The binder covers a patch on the cell wall hydrolase of Arboricoccus pini formed by the start of a helix, a proline-rich loop and the edge of a strand.

Target sequence: MFRHASRRLASHDLRSGLRNPLRFRRSFPTALTTIFVLILTAIGPARAADDQGQDRTVDLLARTIFHEASGEGRLGMIAVGWVVLNRTRDPSFPRSVADVVQERHGRACQWSWACATQREPHGTSWQRAQTIAAMMLKDPPPDPTNGAVWLQHAQASEPRWGFTVYKTARIGNHAFYGRNPVGDLDVATR

Starting minibinder: MKYYVIDIEEDGEFQPAILTDDGKPVLSQYPIKKPNGKVLAEVDDELEAFFISHKIKEEREKE

Predicted starting complex, target first:
């Protein structure tokens, strides 16, 4: 028999941590009040710092999606976001979203917007990129790229990256590439 | 605009792909040379087409 509580089993932690009256039943006026105040003040600054780190990661991902895919539909934007996420899971790339987006090879930024002076993004495509980035960092949809870690414009010539890659998907105006052929896909031509 | 989830035959196997109503590919693993496969769904939303396509692939991979 299986309890299918989600991976967010922290529900018991959230319910019990702030409302544990058993500790306060015996000490009445000053101790209970003092403990609550001290606990609340100790937690507040740390939570604000975590939110700022999350906001920065969302912002960096959104900028990457916007500059790579502002002319694409939502699926094309999700696909670009997935290249970033797939890289964080690949040993050849940095392990965090922020480090992937800011990665350099020598003096070359992996994402050209990261090295260029950019105007601040704005408009409907920027709002969409922000919404998609936030969604993907919290609960990403399925990966439409089949594990891709590289992309280029679909009309570009075959990649000349100096190593073997396999086309794993075409989404909108982008071609996506990975280290391995997709599942049952036996791509004979390169 | 309409999106079509189409079952495309390549090398004896069927794989779902997504095209617009003017035949432009939205999602494909293969170059679509002759989109003469079975239409599996027709929807107005690009992401809905993707979720349908993804679900079909998942179910086929369990077989």
């Amino acid at each position: 028999m299986f309890r299918h509580a989600s991976r967010r089993l922290a529900s018991h932690d959230l319910r019990s941590g702030l409302r544990n009256p058993l500790r306060f039943r015996r000490s009445f006026p000053t101790a209970l009040t003092t403990i609550f105040v001290l606990i609340l003040t100790a937690i507040g600054p740390a939570r604000a710092a975590d939110d700022q780190g999350q906001d920065r990661t969302v912002d960096l991902l959104a900028r990457t999606i916007f500059h790579e895919a502002s002319g694409e539909g939502r699926l094309g934007m999700i696909a670009v976001g997935w290249v970033v996420l797939n890289r964080t899971r690949d040993p050849s790339f940095p392990r965090s979203v922020a480090d992937v987006v800011q990665e350099r090879h020598g003096r070359a930024c992996q994402w050209s917007w990261a090295c260029a002076t950019q105007r601040e993004p704005h408009g409907t495509s920027w709002q969409r990129a922000q919404t998609i980035a936030a969604m993907m960092l919290k609960d990403p949809p399925p990966d439409p790229t089949n594990g891709a870690v590289w992309l280029q414009h679909a009309q570009a010539s075959e990649p000349r990256w100096g190593f073997t890659v396999y086309k794993t998907a075409r989404i909108g105006n982008h071609a996506f590439y990975g280290r391995n052929p997709v599942g049952d896909l036996d791509v004979a031509t390169r | 605009m309409k999106y079509y989830v189409i079952d495309i035959e390549e090398d004896g196997e069927f794989q779902p792909a997504i095209l617009t109503d003017d035949g432009k590919p939205v999602l494909s693993q293969y170059p679509i040379k002759k989109p003469n496969g079975k239409v599996l769904a027709e929807v107005d939303d690009e992401l809905e087409a993707f979720f349908i396509s993804h679900k079909i692939k998942e179910e086929r991979e369990k077989e």

All structures and binding changes here come from computation, and none is measured.

At the start, the binder's third strand pairs with the target's backbone at Arg170 and Gly172. The binder's helix lies across target Arg74, Leu75 and Ile78 and the loop holding Pro141, Pro142 and Pro144.

## Leu27Arg + Phe50Thr

For Leu27Arg + Phe50Thr, predicted binding to the target is much lower. Binder Leu27 originally packs against target Ile171, and Phe50 against target Leu75, Pro142 and Pro144. The variant has no reliable pose. A charge and a small polar group probably suit this greasy surface poorly, though their effects cannot be separated.

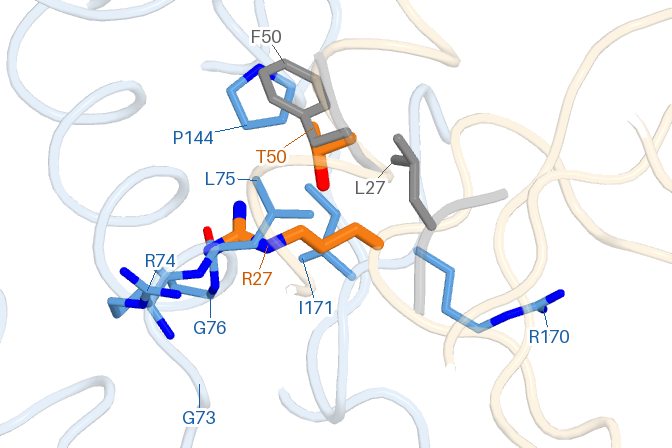
Leu27Arg + Phe50Thr laid onto the earlier pose near target Leu75, Pro144 and Ile171, with old side chains gray, new ones orange and target residues blue. Here and below, any dashes link polar atoms that lie close in one sampled model; the text follows the consensus of the predictions, so the two can differ.

## Glu61Ala

In the presence of Glu61Ala, modelled binding appears enhanced. Neither side chain at this helix position touches the target consistently, so the contacts do not explain the gain. This variant becomes the running best.

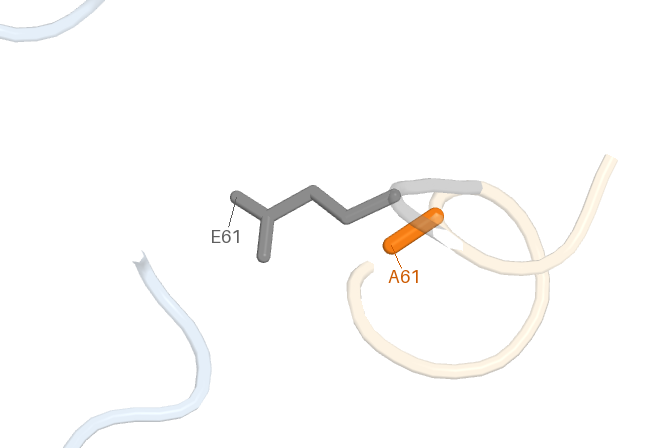
Glu61Ala, with no target residue close enough to draw.

## Pro25Leu

Swapped into the running best, Pro25Leu boosts predicted binding. Both residues at this binder loop position rest against target Arg170. Leucine may fit the arginine's hydrocarbon stretch better, or free the backbone just before the pairing strand. The mutation is carried forward.

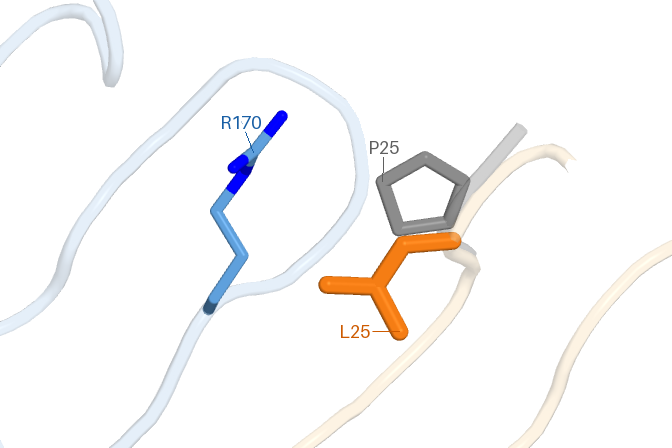
Pro25Leu beside target Arg170.

## Leu47Phe

For Leu47Phe, computed binding is far lower. On the binder's helix, Leu47 nestles against target Arg74, Leu75 and Ile78. Phenylalanine keeps Arg74 and Ile78 but loses Leu75, suggesting that a flat ring fits here less well than a branched chain.

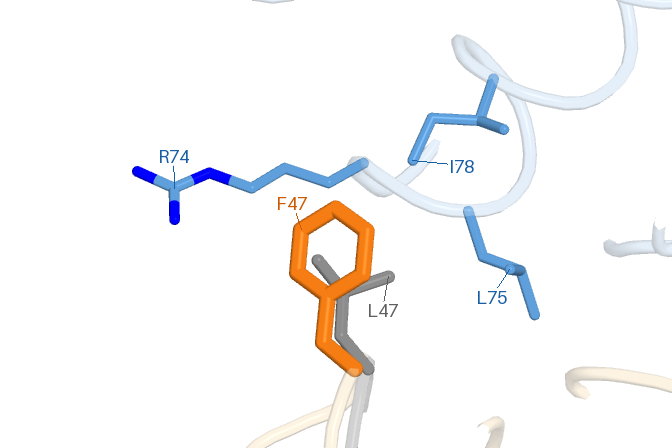
Leu47Phe with target Arg74, Leu75 and Ile78.

## Phe51Tyr

With Phe51Tyr present, predicted binding appears essentially unaffected. Either ring on the binder's helix lies against target Pro141 and Pro142, and the added hydroxyl finds no partner on the target. The running best keeps Phe51.

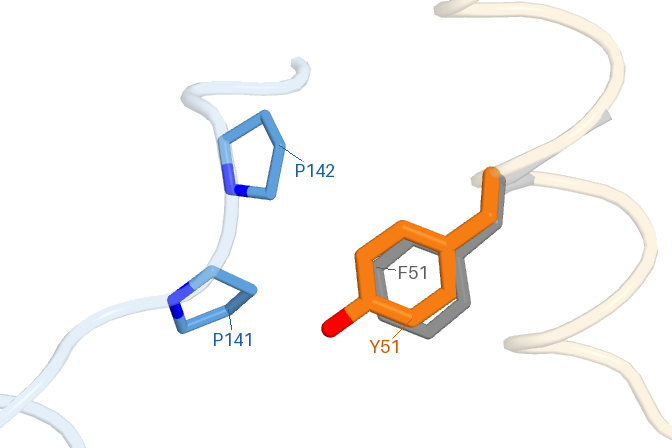
Phe51Tyr against target Pro141 and Pro142.

## Phe50Leu

Introducing Phe50Leu severely impairs modelled binding. Leucine still reaches target Leu75 and Pro144, but not Pro142. Binder Glu46 gains packing against target Arg74, while binder Leu25 loses target Arg170 and binder Leu47 loses target Leu75. Hydrophobicity alone seems insufficient at this helix position.

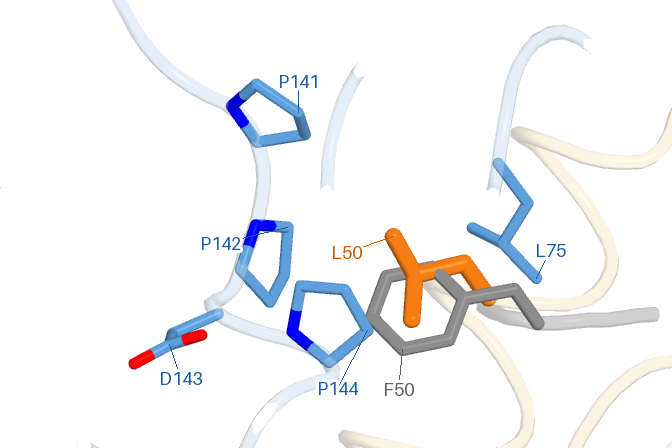
Phe50Leu among target Leu75, Pro142 and Pro144.

## Phe50Asn

For Phe50Asn, expected binding is much lower, and the variant cannot be placed with confidence. A short polar amide is probably a poor substitute for the ring between the target's leucine and prolines.

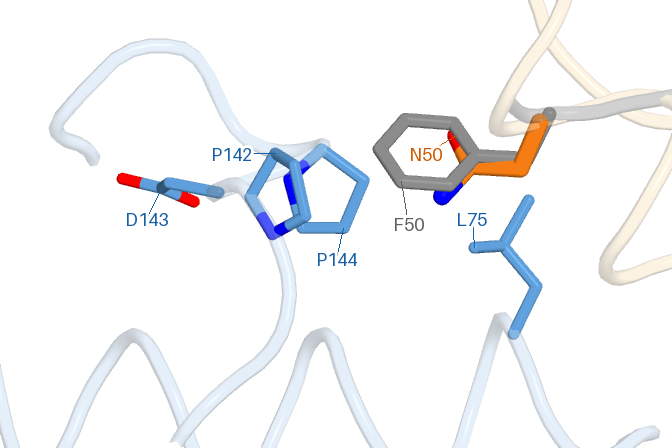
Phe50Asn laid onto the earlier pose near target Leu75, Pro142 and Pro144.

## Glu46Arg

In the presence of Glu46Arg, predicted binding appears greatly diminished. Binder Glu46 packs against target Gly73 and Leu75 and hydrogen-bonds to the backbone of target Arg74 and Leu75. With arginine, no dependable pose emerges. Exposed backbone NH groups at the start of a helix generally welcome a carboxylate, so reversing the charge probably removes an anchor.

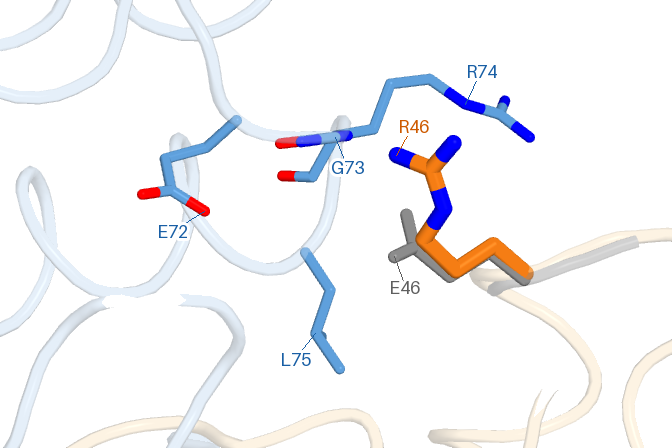
Glu46Arg laid onto the earlier pose near target Gly73, Arg74 and Leu75.

## Leu25Phe

Swapped into the running best, Leu25Phe sharply impairs computed binding. The ring gives up leucine's contact with target Arg170 and only grazes target Gly172. Binder Leu27 also loses a contact it has in the running best, with target Leu75. The ring may be too bulky for this loop position.

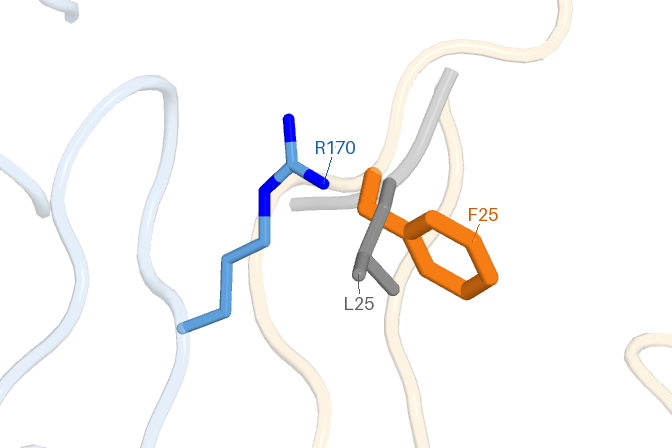
Leu25Phe near target Arg170.

## Val26Leu

For Val26Leu, predicted binding is lower. This binder strand residue keeps its backbone hydrogen bond to target Gly172 and adds packing against target Leu75, so the contacts do not account for the decline. Valine's greater preference for strands may matter.

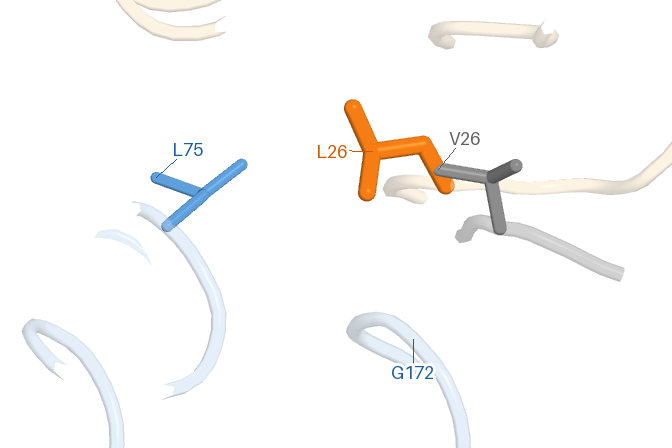
Val26Leu with target Leu75 and Gly172.

## Phe50Met

With Phe50Met present, modelled binding appears strongly diminished. Methionine holds target Leu75 and Pro142 but misses Pro144, and binder Leu47 loses target Leu75. Like leucine, it seems unable to span the patch that the ring covers.

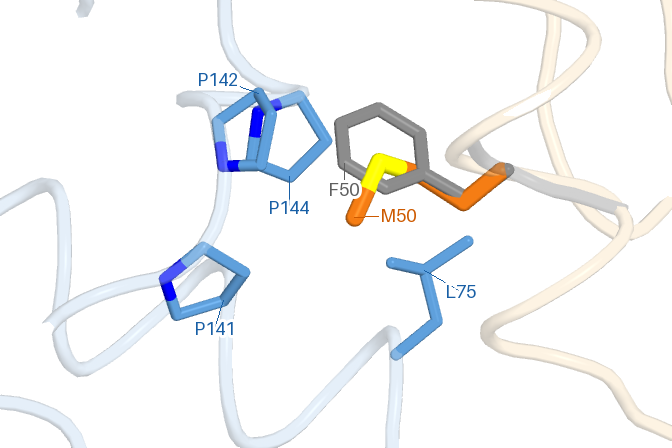
Phe50Met near target Leu75, Pro142 and Pro144, with the old binder laid onto the new pose.

## Phe14Tyr + Leu25Ile

Together, Phe14Tyr + Leu25Ile boost predicted binding. Position 14, on the binder's second strand, has no lasting target contact before or after, and Ile25 rests against target Arg170 as leucine does. The contacts do not reveal which mutation helps. Both join the running best.

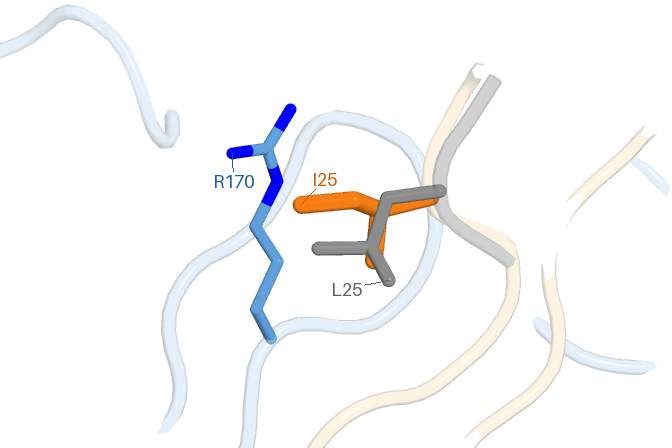
Leu25Ile beside target Arg170.

## Leu47Phe on the updated running best

For Leu47Phe in this background, computed binding is again far lower. The ring keeps target Arg74 and Ile78 and reaches Pro141, but once more loses Leu75. Binder Glu46 loses target Gly73, and binder Phe51 loses target Pro141, which suggests that the larger side chain displaces its neighbors.

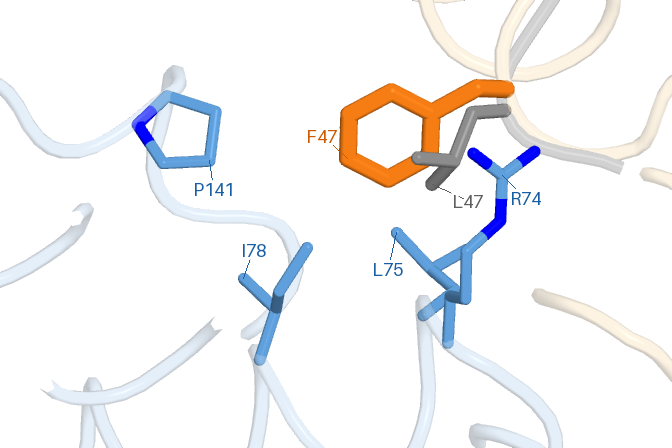
Leu47Phe with target Arg74, Leu75, Ile78 and Pro141.

## Glu46Asp

In the presence of Glu46Asp, predicted binding appears diminished. Aspartate preserves the hydrogen bonds to the target backbone at Arg74 and Leu75, but not the packing against Gly73 and Leu75. Binder Lys57 also loses the hydrogen bond it makes to target Asn146 in the running best. The shorter acid may constrain how the helix sits.

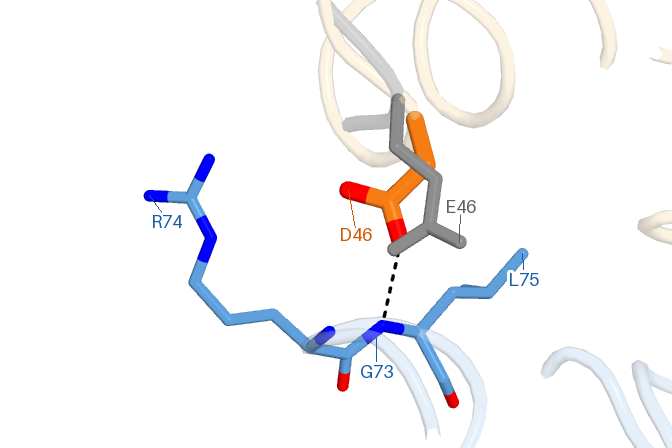
Glu46Asp with target Gly73, Arg74 and Leu75.

## Glu46Asp + Glu63Gln

Swapped into the running best, Glu46Asp + Glu63Gln impairs modelled binding. Binder Asp46 keeps the backbone hydrogen bonds and gains a salt bridge to target Arg74, but its packing is lost and the pose shifts. The binder's terminal residue has no steady target contact as either glutamate or glutamine. The new salt bridge apparently does not compensate.

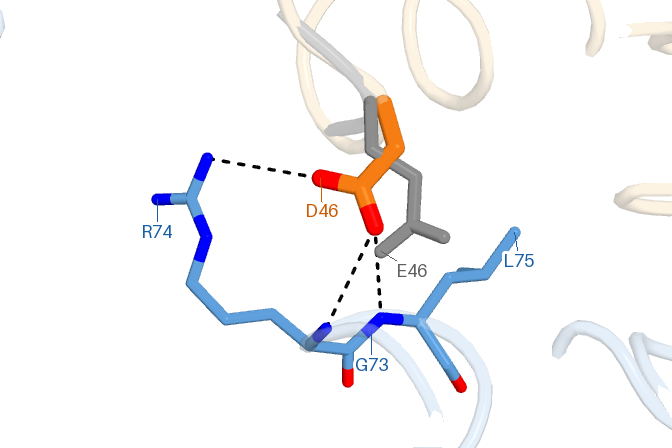
Glu46Asp near target Gly73, Arg74 and Leu75, with the old binder laid onto the new pose.

## Phe50Arg

For Phe50Arg, expected binding is much lower, with no trustworthy pose. Arginine is long, but it would probably bury a charge against the nonpolar target residues that phenylalanine covers.

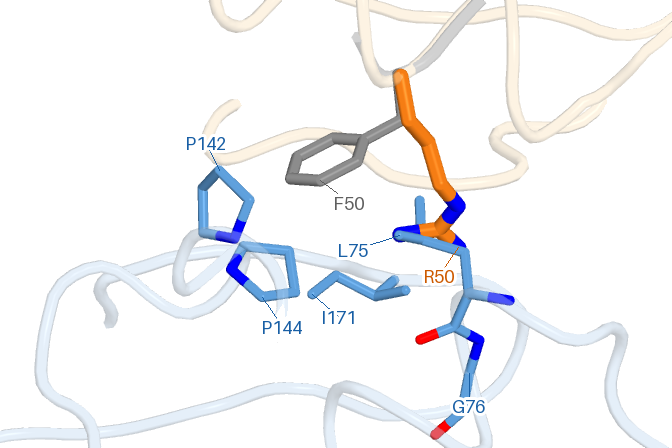
Phe50Arg laid onto the earlier pose near target Leu75, Pro142 and Pro144.

## Val26Ala + Phe50Tyr

With Val26Ala + Phe50Tyr present, predicted binding appears greatly diminished. Binder Ala26 retains the backbone bond to target Gly172. Binder Tyr50 keeps the ring's packing partners and adds a hydrogen bond to the backbone of target Pro142. Elsewhere, binder Gln29 loses target Val182 and binder Lys57 loses target Asn146. Alanine may loosen the strand, or the hydroxyl may nudge the helix, but neither mutation is tested alone.

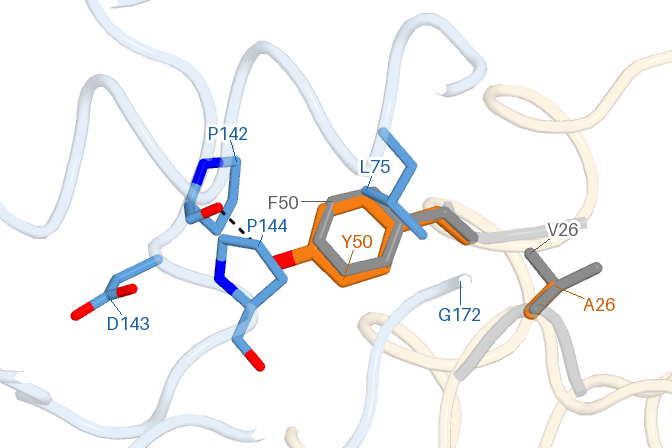
Val26Ala + Phe50Tyr with target Leu75, Pro142, Pro144 and Gly172.

## Leu27Phe + Glu46Asp

Introducing Leu27Phe + Glu46Asp impairs computed binding. Binder Phe27 adds target Pro144 to leucine's partners, Leu75 and Ile171, and Asp46 this time retains all of glutamate's contacts. However, binder Leu47 loses target Leu75 and binder Lys57 loses target Asn146. Glu46Asp alone also lowers the prediction, so the ring's own effect is unclear.

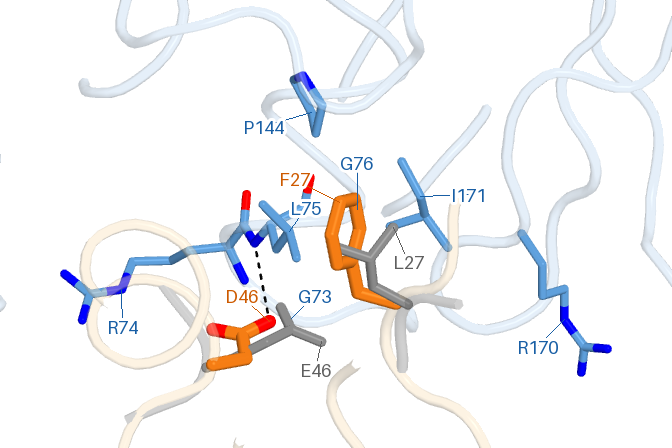
Leu27Phe + Glu46Asp near target Arg74, Leu75, Pro144 and Ile171, with the old binder laid onto the new pose.

## What the target wants

The best design overall carries Phe14Tyr + Pro25Ile + Glu61Ala. It is predicted to bind far better than the starting design, with a confidently modelled interface.

Final sequence: MKYYVIDIEEDGEYQPAILTDDGKIVLSQYPIKKPNGKVLAEVDDELEAFFISHKIKEERAKE

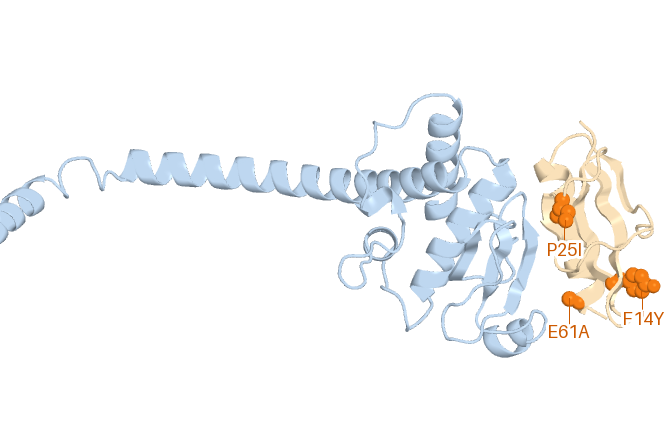
The final complex, with the target pale blue, the binder pale orange and side chains that differ from the start as orange spheres.

The predictions favor a nonpolar core around target Leu75 and the prolines. On the binder, this means phenylalanine at 50, leucine at 47, leucine retained at 27, and either phenylalanine or tyrosine at 51. They also favor glutamate at binder position 46, capping the target helix at Arg74 and Leu75.

Along the target's strand, the favored binder pairs its backbone through Val26 and Ser28 and sets a branched aliphatic residue at 25 against target Arg170. Binder Asp45, Gln29, His54 and Lys57 contribute contacts around the rim but are untested by mutation. Away from the interface, alanine is favored over glutamate at binder position 61.

The predictions argue against aliphatic, polar or charged replacements for binder Phe50, phenylalanine at 25 or 47, leucine at 26, and a shorter acid or positive charge at 46. An added contact is no guarantee of better predicted binding, particularly when existing ones are lost.